Designing a minibinder against FliS

The target is the flagellar protein FliS from Bacillus sp. FJAT-27225. The binding site spans helical surfaces and adjoining loops, faced by the third and fourth helices of an 85-residue minibinder. All structures here are modeled, so every effect on binding is a prediction, not a measurement.

Target sequence: MDIETLEELLLGNTGLLISLRMGDGVQQVKVSQIIEVIDHLSEEWAESESIPKKAANLFVDLYAAAYSTLGLYSEEEMIRIEDAVDKIMDSVRKCWSDKTV

Starting binder: PTIFEILVEKIKNFKDPELAKKLIALMKEIVDMANDPNAEPDFAKIDAIILKIGRTIMQAPPEEKEEYIKLFRKFMKEQMEKLLQ

Here is the predicted structure of the unmutated complex.
């Protein structure tokens, strides 16, 4: 599990952000895979004072695209998408959480 | 016919013609981007336009909002397929 895997899960032709822009919503299997990869990366980076610039770009793109595309969806769909994105963002925040040295 | 052409035909009889004109103009920005063979897609710009379209649909007559959303989703699916080629 690496940052290239995360990029494919988000921005590949069947990626989360592509599906959102197409009006296809979120697939829960994809959401779970993304959370798993981000949680793994956050553990890998736990000993570092920084995260890669590529990761920062992906996280900004994730947040921006997810919230920009909500207008494509009904209220019920929007609630499910927001819940899924919130869970992904919980994992994202782990990547820069403070740690006791 | 393209989804954009179908959409233009369907919304010409909707209650707010000025809102329909704004939506057509915004959607045409995406169409022009998807049809430009010499440029790579600018997804940040596409996302900004999607947001503006969504906000414009929120101002539509309540009885027409669901149909606008359905047409907008079909439109975006068509354009994203072109952009990803």
């Amino acid at each position: 599990m690496d940052i290239e895997t995360l990029e494919e899960l988000l921005l590949g032709n069947t990626g989360l952000l592509i599906s959102l822009r197409m009006g296809d919503g979120v697939q829960q299997v994809k959401v779970s895979q993304i959370i798993e990869v981000i949680d793994h990366l956050s553990e890998e980076w736990a000993e570092s004072e920084s995260i890669p610039k590529k990761a920062a770009n992906l996280f900004v793109d994730l947040y921006a695209a997810a919230y920009s595309t909500l207008g494509l969806y009904s209220e019920e769909e929007m609630i499910r998408i927001e819940d899924a994105v919130d869970k992904i963002m919980d994992s994202v925040r782990k990547c820069w959480s403070d740690k006791t040295v | 016919p393209t989804i954009f052409e179908i959409l233009v035909e369907k919304i010409k009889n909707f209650k707010d013609p000025e809102l329909a004109k704004k939506l057509i103009a915004l959607m045409k920005e995406i169409v022009d981007m998807a049809n430009d063979p010499n440029a790579e897609p600018d997804f940040a710009k596409i996302d900004a336009i999607i947001l503006k379209i969504g906000r414009t649909i929120m101002q539509a007559p309540p009885e027409e909002k669901e149909e606008y959303i359905k047409l907008f989703r079909k439109f975006m699916k068509e354009q994203m397929e072109k952009l990803l080629q």

On the target, the site includes helical I18, R21, M22, A65, S68, T69, G71 and L72, and loop residues N13, G23, D24, Y73 and S74. Each trial mutates the baseline, the best binder so far.

What does D47→Y/R73→Y do, when binder D47 forms a salt bridge with target R21, and binder R73 pairs with target E77 and hydrogen-bonds to the G23 backbone? Predicted affinity is far lower. The model cannot place the binder reliably, perhaps because neither tyrosine can replace a charge pair.

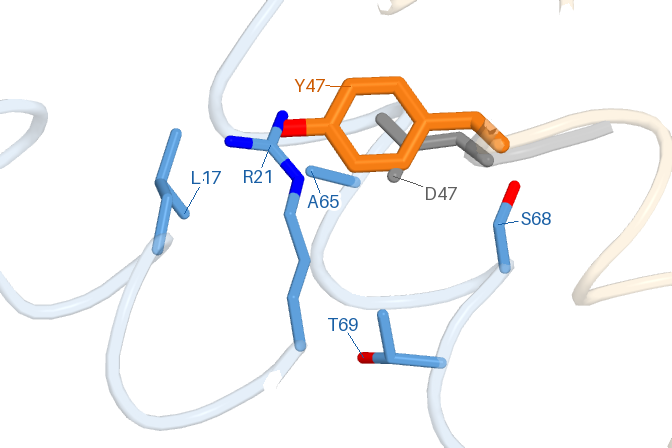
D47→Y overlaid on the earlier pose near target R21 and A65, with the old side chain gray, the new one orange and target residues blue. In every panel, a dashed line is a polar contact in that particular model; only those that persist from model to model count as bonds in the text.

How does F14→L/M58→Q fare, when neither residue steadily touches the target? Predicted binding is essentially unchanged. The replacements also stay off the interface, which probably explains why, and the baseline stands.

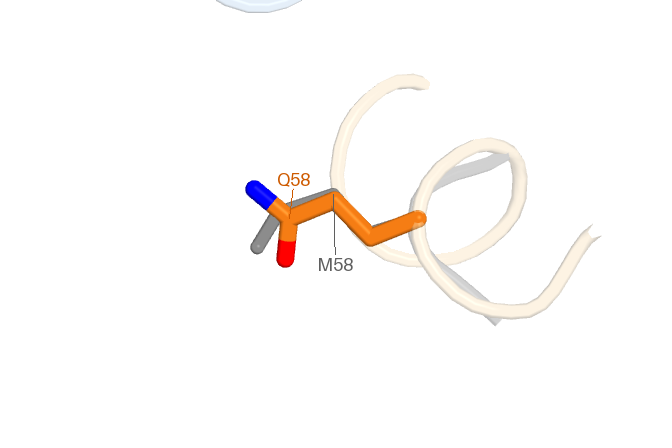
M58→Q, with no target residue close enough to draw.

What about I69→L/L84→W, where the isoleucine rests on target Y73 and the leucine on target I18? The calculation strongly disfavors it. Binder W84 adds target N13, but binder L69 moves to target L72, and binder R73 also leaves target Y73. Uncovering that ring may be costly.

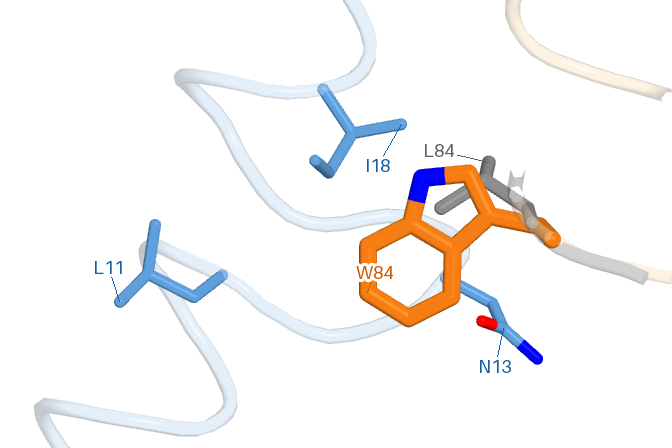
L84→W beside target L11, N13 and I18.

Next, what follows from D47→Q/I69→F/E81→I, at residues that pair with target R21, lie against Y73 and graze M22, respectively? The predicted effect is strongly negative, with no dependable pose. Losing the aspartate's charge is again a suspect, though never tested alone.

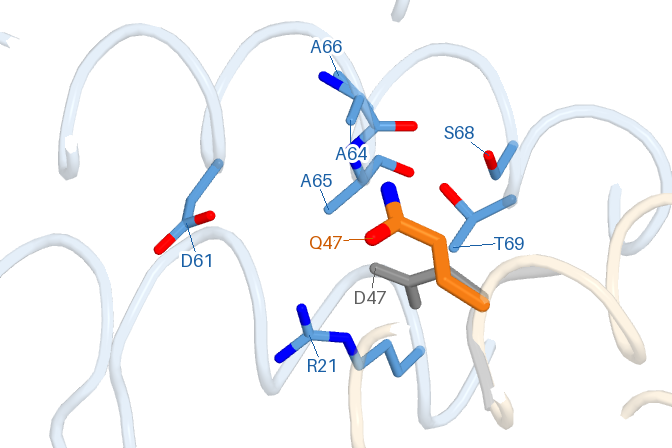
D47→Q overlaid on the earlier pose near target R21, A65 and S68.

How does I69→L/R73→K/M80→F compare, given that the first two residues touch target Y73 and the methionine covers target I18, R21 and M22? Predicted binding is reduced. Binder F80 keeps those partners and K73 keeps the bond to target G23, but neither L69 nor K73 reaches target Y73. The salt bridge to target E77 also goes, and either loss could matter.

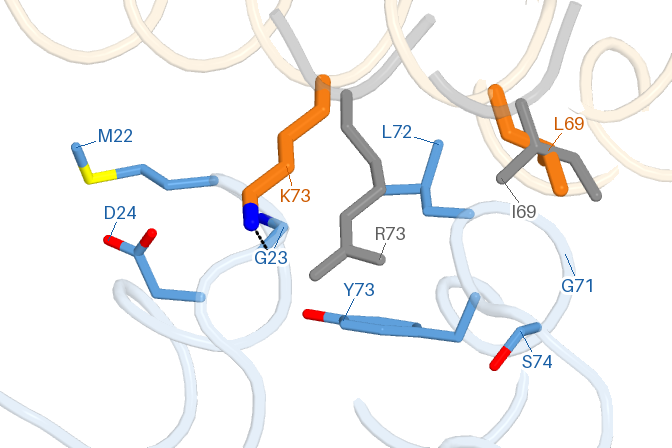
R73→K/I69→L near target G23, L72 and Y73.

What happens with N13→G/I69→Q/L83→M, where only the isoleucine has a steady partner, target Y73? Predicted affinity is much higher, and this becomes the baseline. Binder Q69 packs against target L72 and Y73 and hydrogen-bonds to the backbone of G71 and Y73. Its amide plausibly suits the exposed backbone where the helix ends, though the two noncontacting mutations may contribute. Binder R73 gives up its bonds to target G23 and E77, now bonding to the L72 backbone.

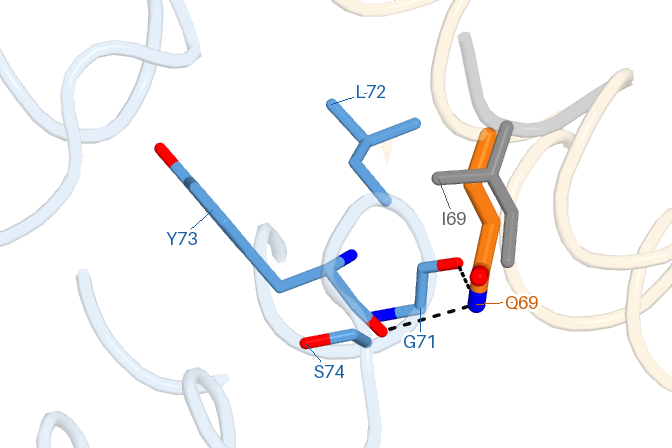
I69→Q beside target G71, L72, Y73 and S74.

Where does K10→E/M80→Y lead, with the lysine off the interface and the methionine on target I18, R21 and M22? Predicted binding is sharply reduced. Binder Y80 misses target I18, and binder F43 loses target R21. The rigid, polar-tipped ring may fit this patch less well than flexible methionine.

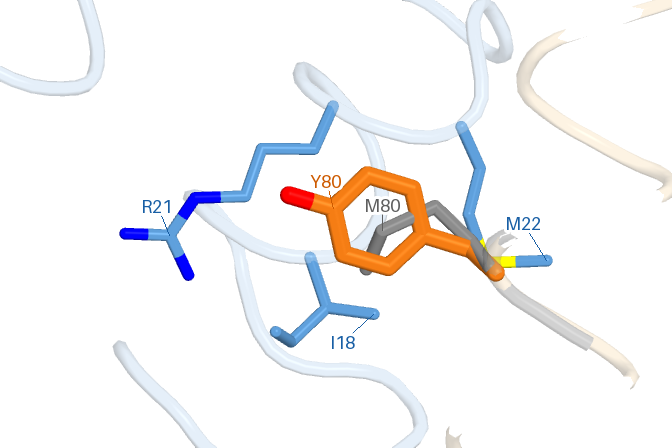
M80→Y beside target I18, R21 and M22.

And M76→I/K77→A/M80→W, where binder M76 skims target R21 and M22, K77 forms a salt bridge with target D24, and M80 covers the I18 patch? This is heavily disfavored by the calculation. Binder A77 touches target M22 but cannot pair with D24, while W80 misses I18 and binder F43 again leaves R21. Both lost charge and added bulk are plausible causes.

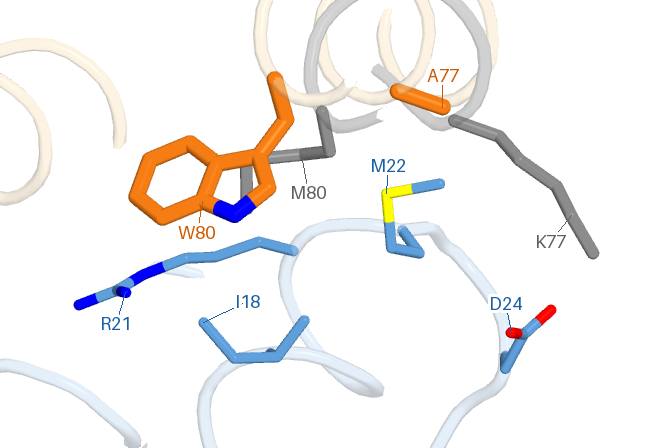
M80→W/K77→A near target I18, R21, M22 and D24.

What comes of F43→Y/K77→F/L84→E, when these residues respectively lean on target R21, pair with D24 and brush the I18 area? Predicted affinity is far lower. Binder Y43 retains target R21 and E84 remains marginal, while F77 trades the salt bridge for contact with target M22. That trade is a likely cost.

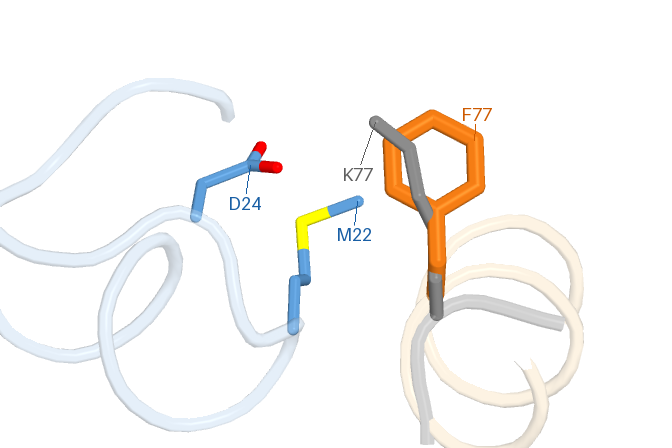
K77→F beside target M22 and D24.

How does I57→L/F72→H do, with the isoleucine lacking a steady partner and the phenylalanine against target L72? The predicted effect is large and negative. Binder H72 keeps that contact, adds target M22 and bonds to the R21 backbone, while L57 grazes G71. However, binder Q69 and R73 lose their backbone hydrogen bonds, which may outweigh the gains.

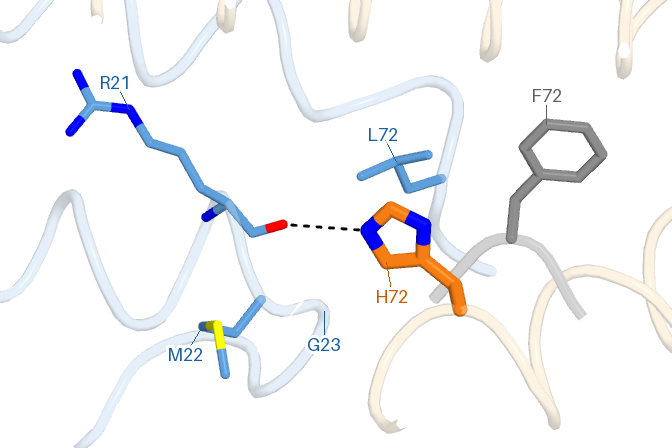
F72→H among target R21, M22, G23 and L72.

What is the effect of G54→H/R73→T, where the glycine just reaches target G71 and the arginine spans target G23, L72 and Y73? Predicted affinity is lower. Binder H54 settles against target G71, and T73 keeps the L72 backbone bond but none of arginine's packing. Binder I50 and L51 also lose contacts, suggesting a looser fit.

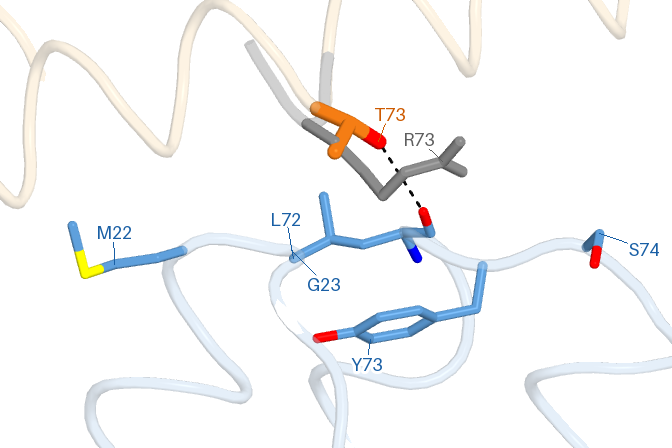
R73→T near target G23, L72 and Y73.

How about Q69→L/M76→Q, when the glutamine bonds to the backbone of target G71 and Y73 and the methionine lightly touches R21 and M22? Predicted binding is greatly reduced. Binder Q76 gains a bond to the target R21 backbone, but L69 merely rests on target L72. This supports, without isolating, the value of an amide at binder position 69.

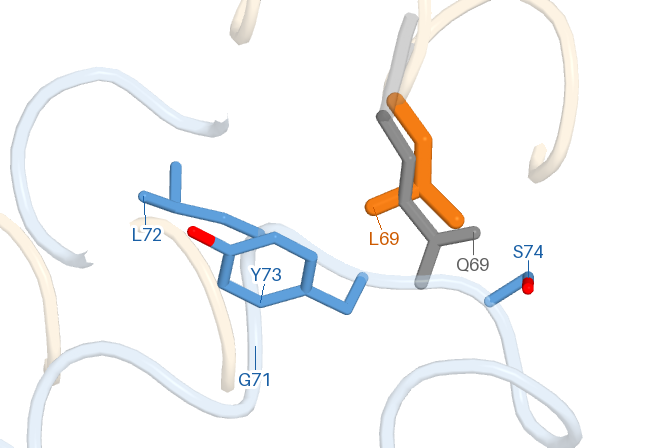
Q69→L beside target G71, L72 and Y73.

What does F43→R/L51→D/M80→N bring, replacing residues that pack on target R21, S68 and the I18 patch, respectively? The calculation disfavors it by a wide margin. Binder R43 turns to target L11, D51 stays on S68, and N80 retains only M22. Packing on target L72 and Y73 also thins, so these polar side chains probably sacrifice useful nonpolar contact.

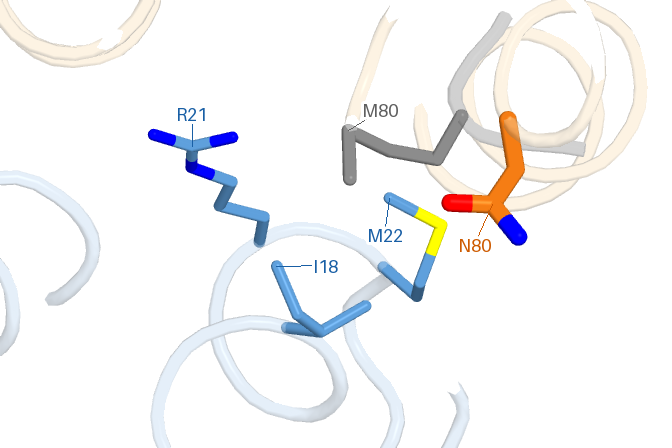
M80→N near target I18, R21 and M22.

What results from L51→V/L84→F, with the first leucine on target S68 and the second skirting target N13, I18 and M22? The predicted effect is negative. Binder V51 keeps its partner and F84 packs more fully against its neighbors, so the contacts do not explain the decline.

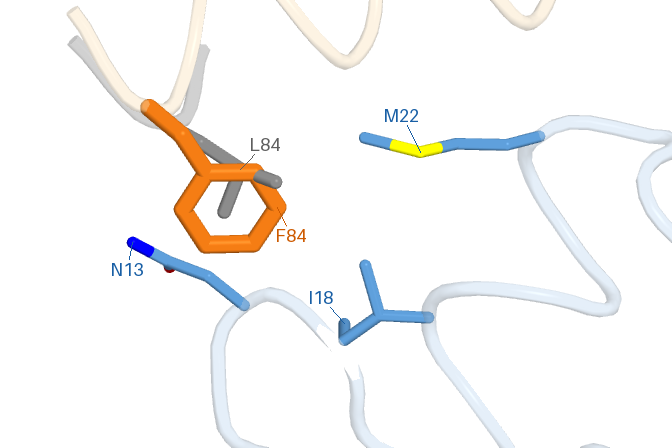
L84→F beside target N13, I18 and M22.

How does I50→Y/G54→A/L84→Q turn out, when the isoleucine sits among target R21, T69 and L72 and the other residues make only glancing contact? Predicted affinity is much lower, and no reliable pose emerges. Tyrosine may be too large for the isoleucine's space, though the other mutations could share the blame.

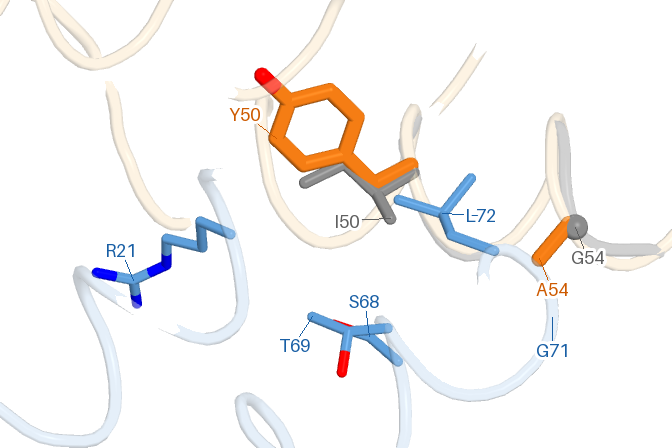
I50→Y/G54→A overlaid on the earlier pose near target R21, T69, G71 and L72.

What about I3→L/F43→Y, where the isoleucine has no steady target contact and the phenylalanine lies against target R21? Predicted binding is improved, and both mutations enter the baseline. Binder Y43 touches target I18 as well as R21, while binder M80 releases I18. With binder L3 off the interface, tyrosine is the likelier contributor, which suggests that its earlier poor showing came from K77→F or L84→E.

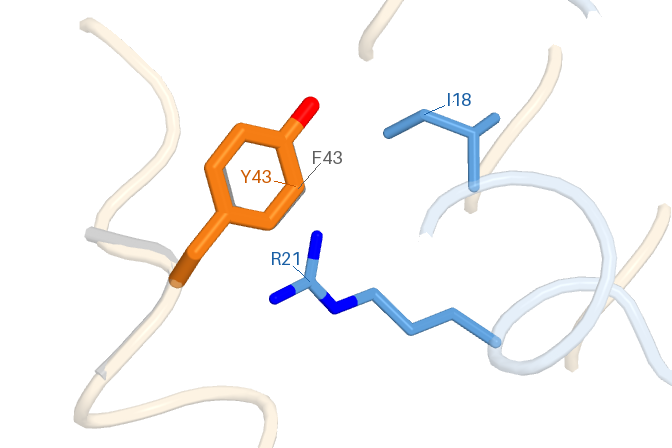
F43→Y beside target I18 and R21.

What happens with Y43→M/R73→V/E81→F, at residues that cover target I18 and R21, span G23, L72 and Y73, and graze M22, respectively? The predicted effect is strongly negative, and the pose shifts. Binder M43 keeps only target R21, V73 keeps only G23, and F81 finds no steady partner. Reduced coverage of target I18, L72 and Y73 is a plausible cause.

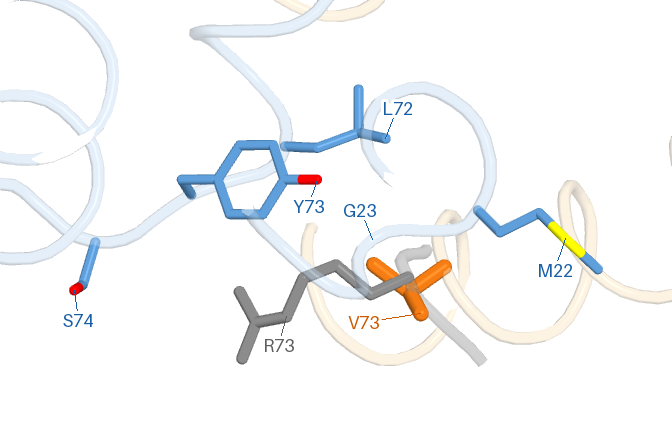
R73→V near target G23, L72 and Y73.

The best design overall carries I3→L/N13→G/F43→Y/I69→Q/L83→M. Its predicted affinity is far higher than the starting binder's, and its interface is modeled with confidence.

Final binder: PTLFEILVEKIKGFKDPELAKKLIALMKEIVDMANDPNAEPDYAKIDAIILKIGRTIMQAPPEEKEEYQKLFRKFMKEQMEKMLQ

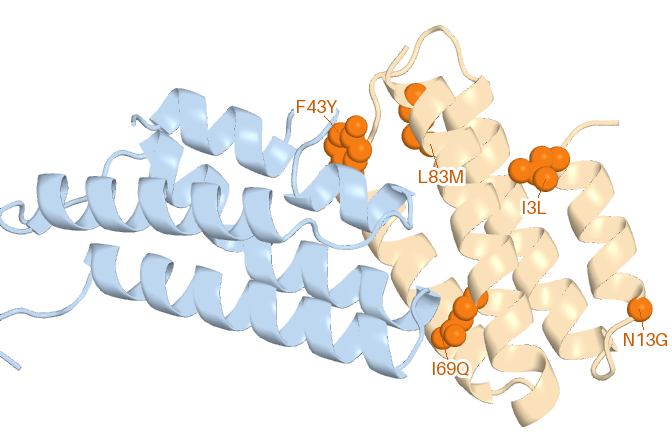
The final complex, with the target pale blue, the binder pale orange and side chains that differ from the start as orange spheres.

What does FliS want from a binder? Since mutations came in groups, the lessons for single positions are inferences. The predictions favor surrounding target R21 with an aromatic ring at binder position 43, preferably a tyrosine that also reaches I18, an aspartate at 47 for the salt bridge, and a flexible methionine at 80 that also covers M22. They favor aliphatic packing from binder I50 on target R21, T69 and L72, and from binder L51 on target S68. Along the target's G71 to Y73 stretch, they favor glutamine at binder position 69 and a long arginine at 73, both combining backbone hydrogen bonds with packing. Lysine at binder position 77 supplies the charge for target D24.

The predictions argue against removing the charges at binder positions 47 and 77, shortening R73, putting histidine in place of F72, or placing aromatic rings at 50, 80 or 84. New contacts are not enough on their own, since several variants that gain them have lower predicted affinity.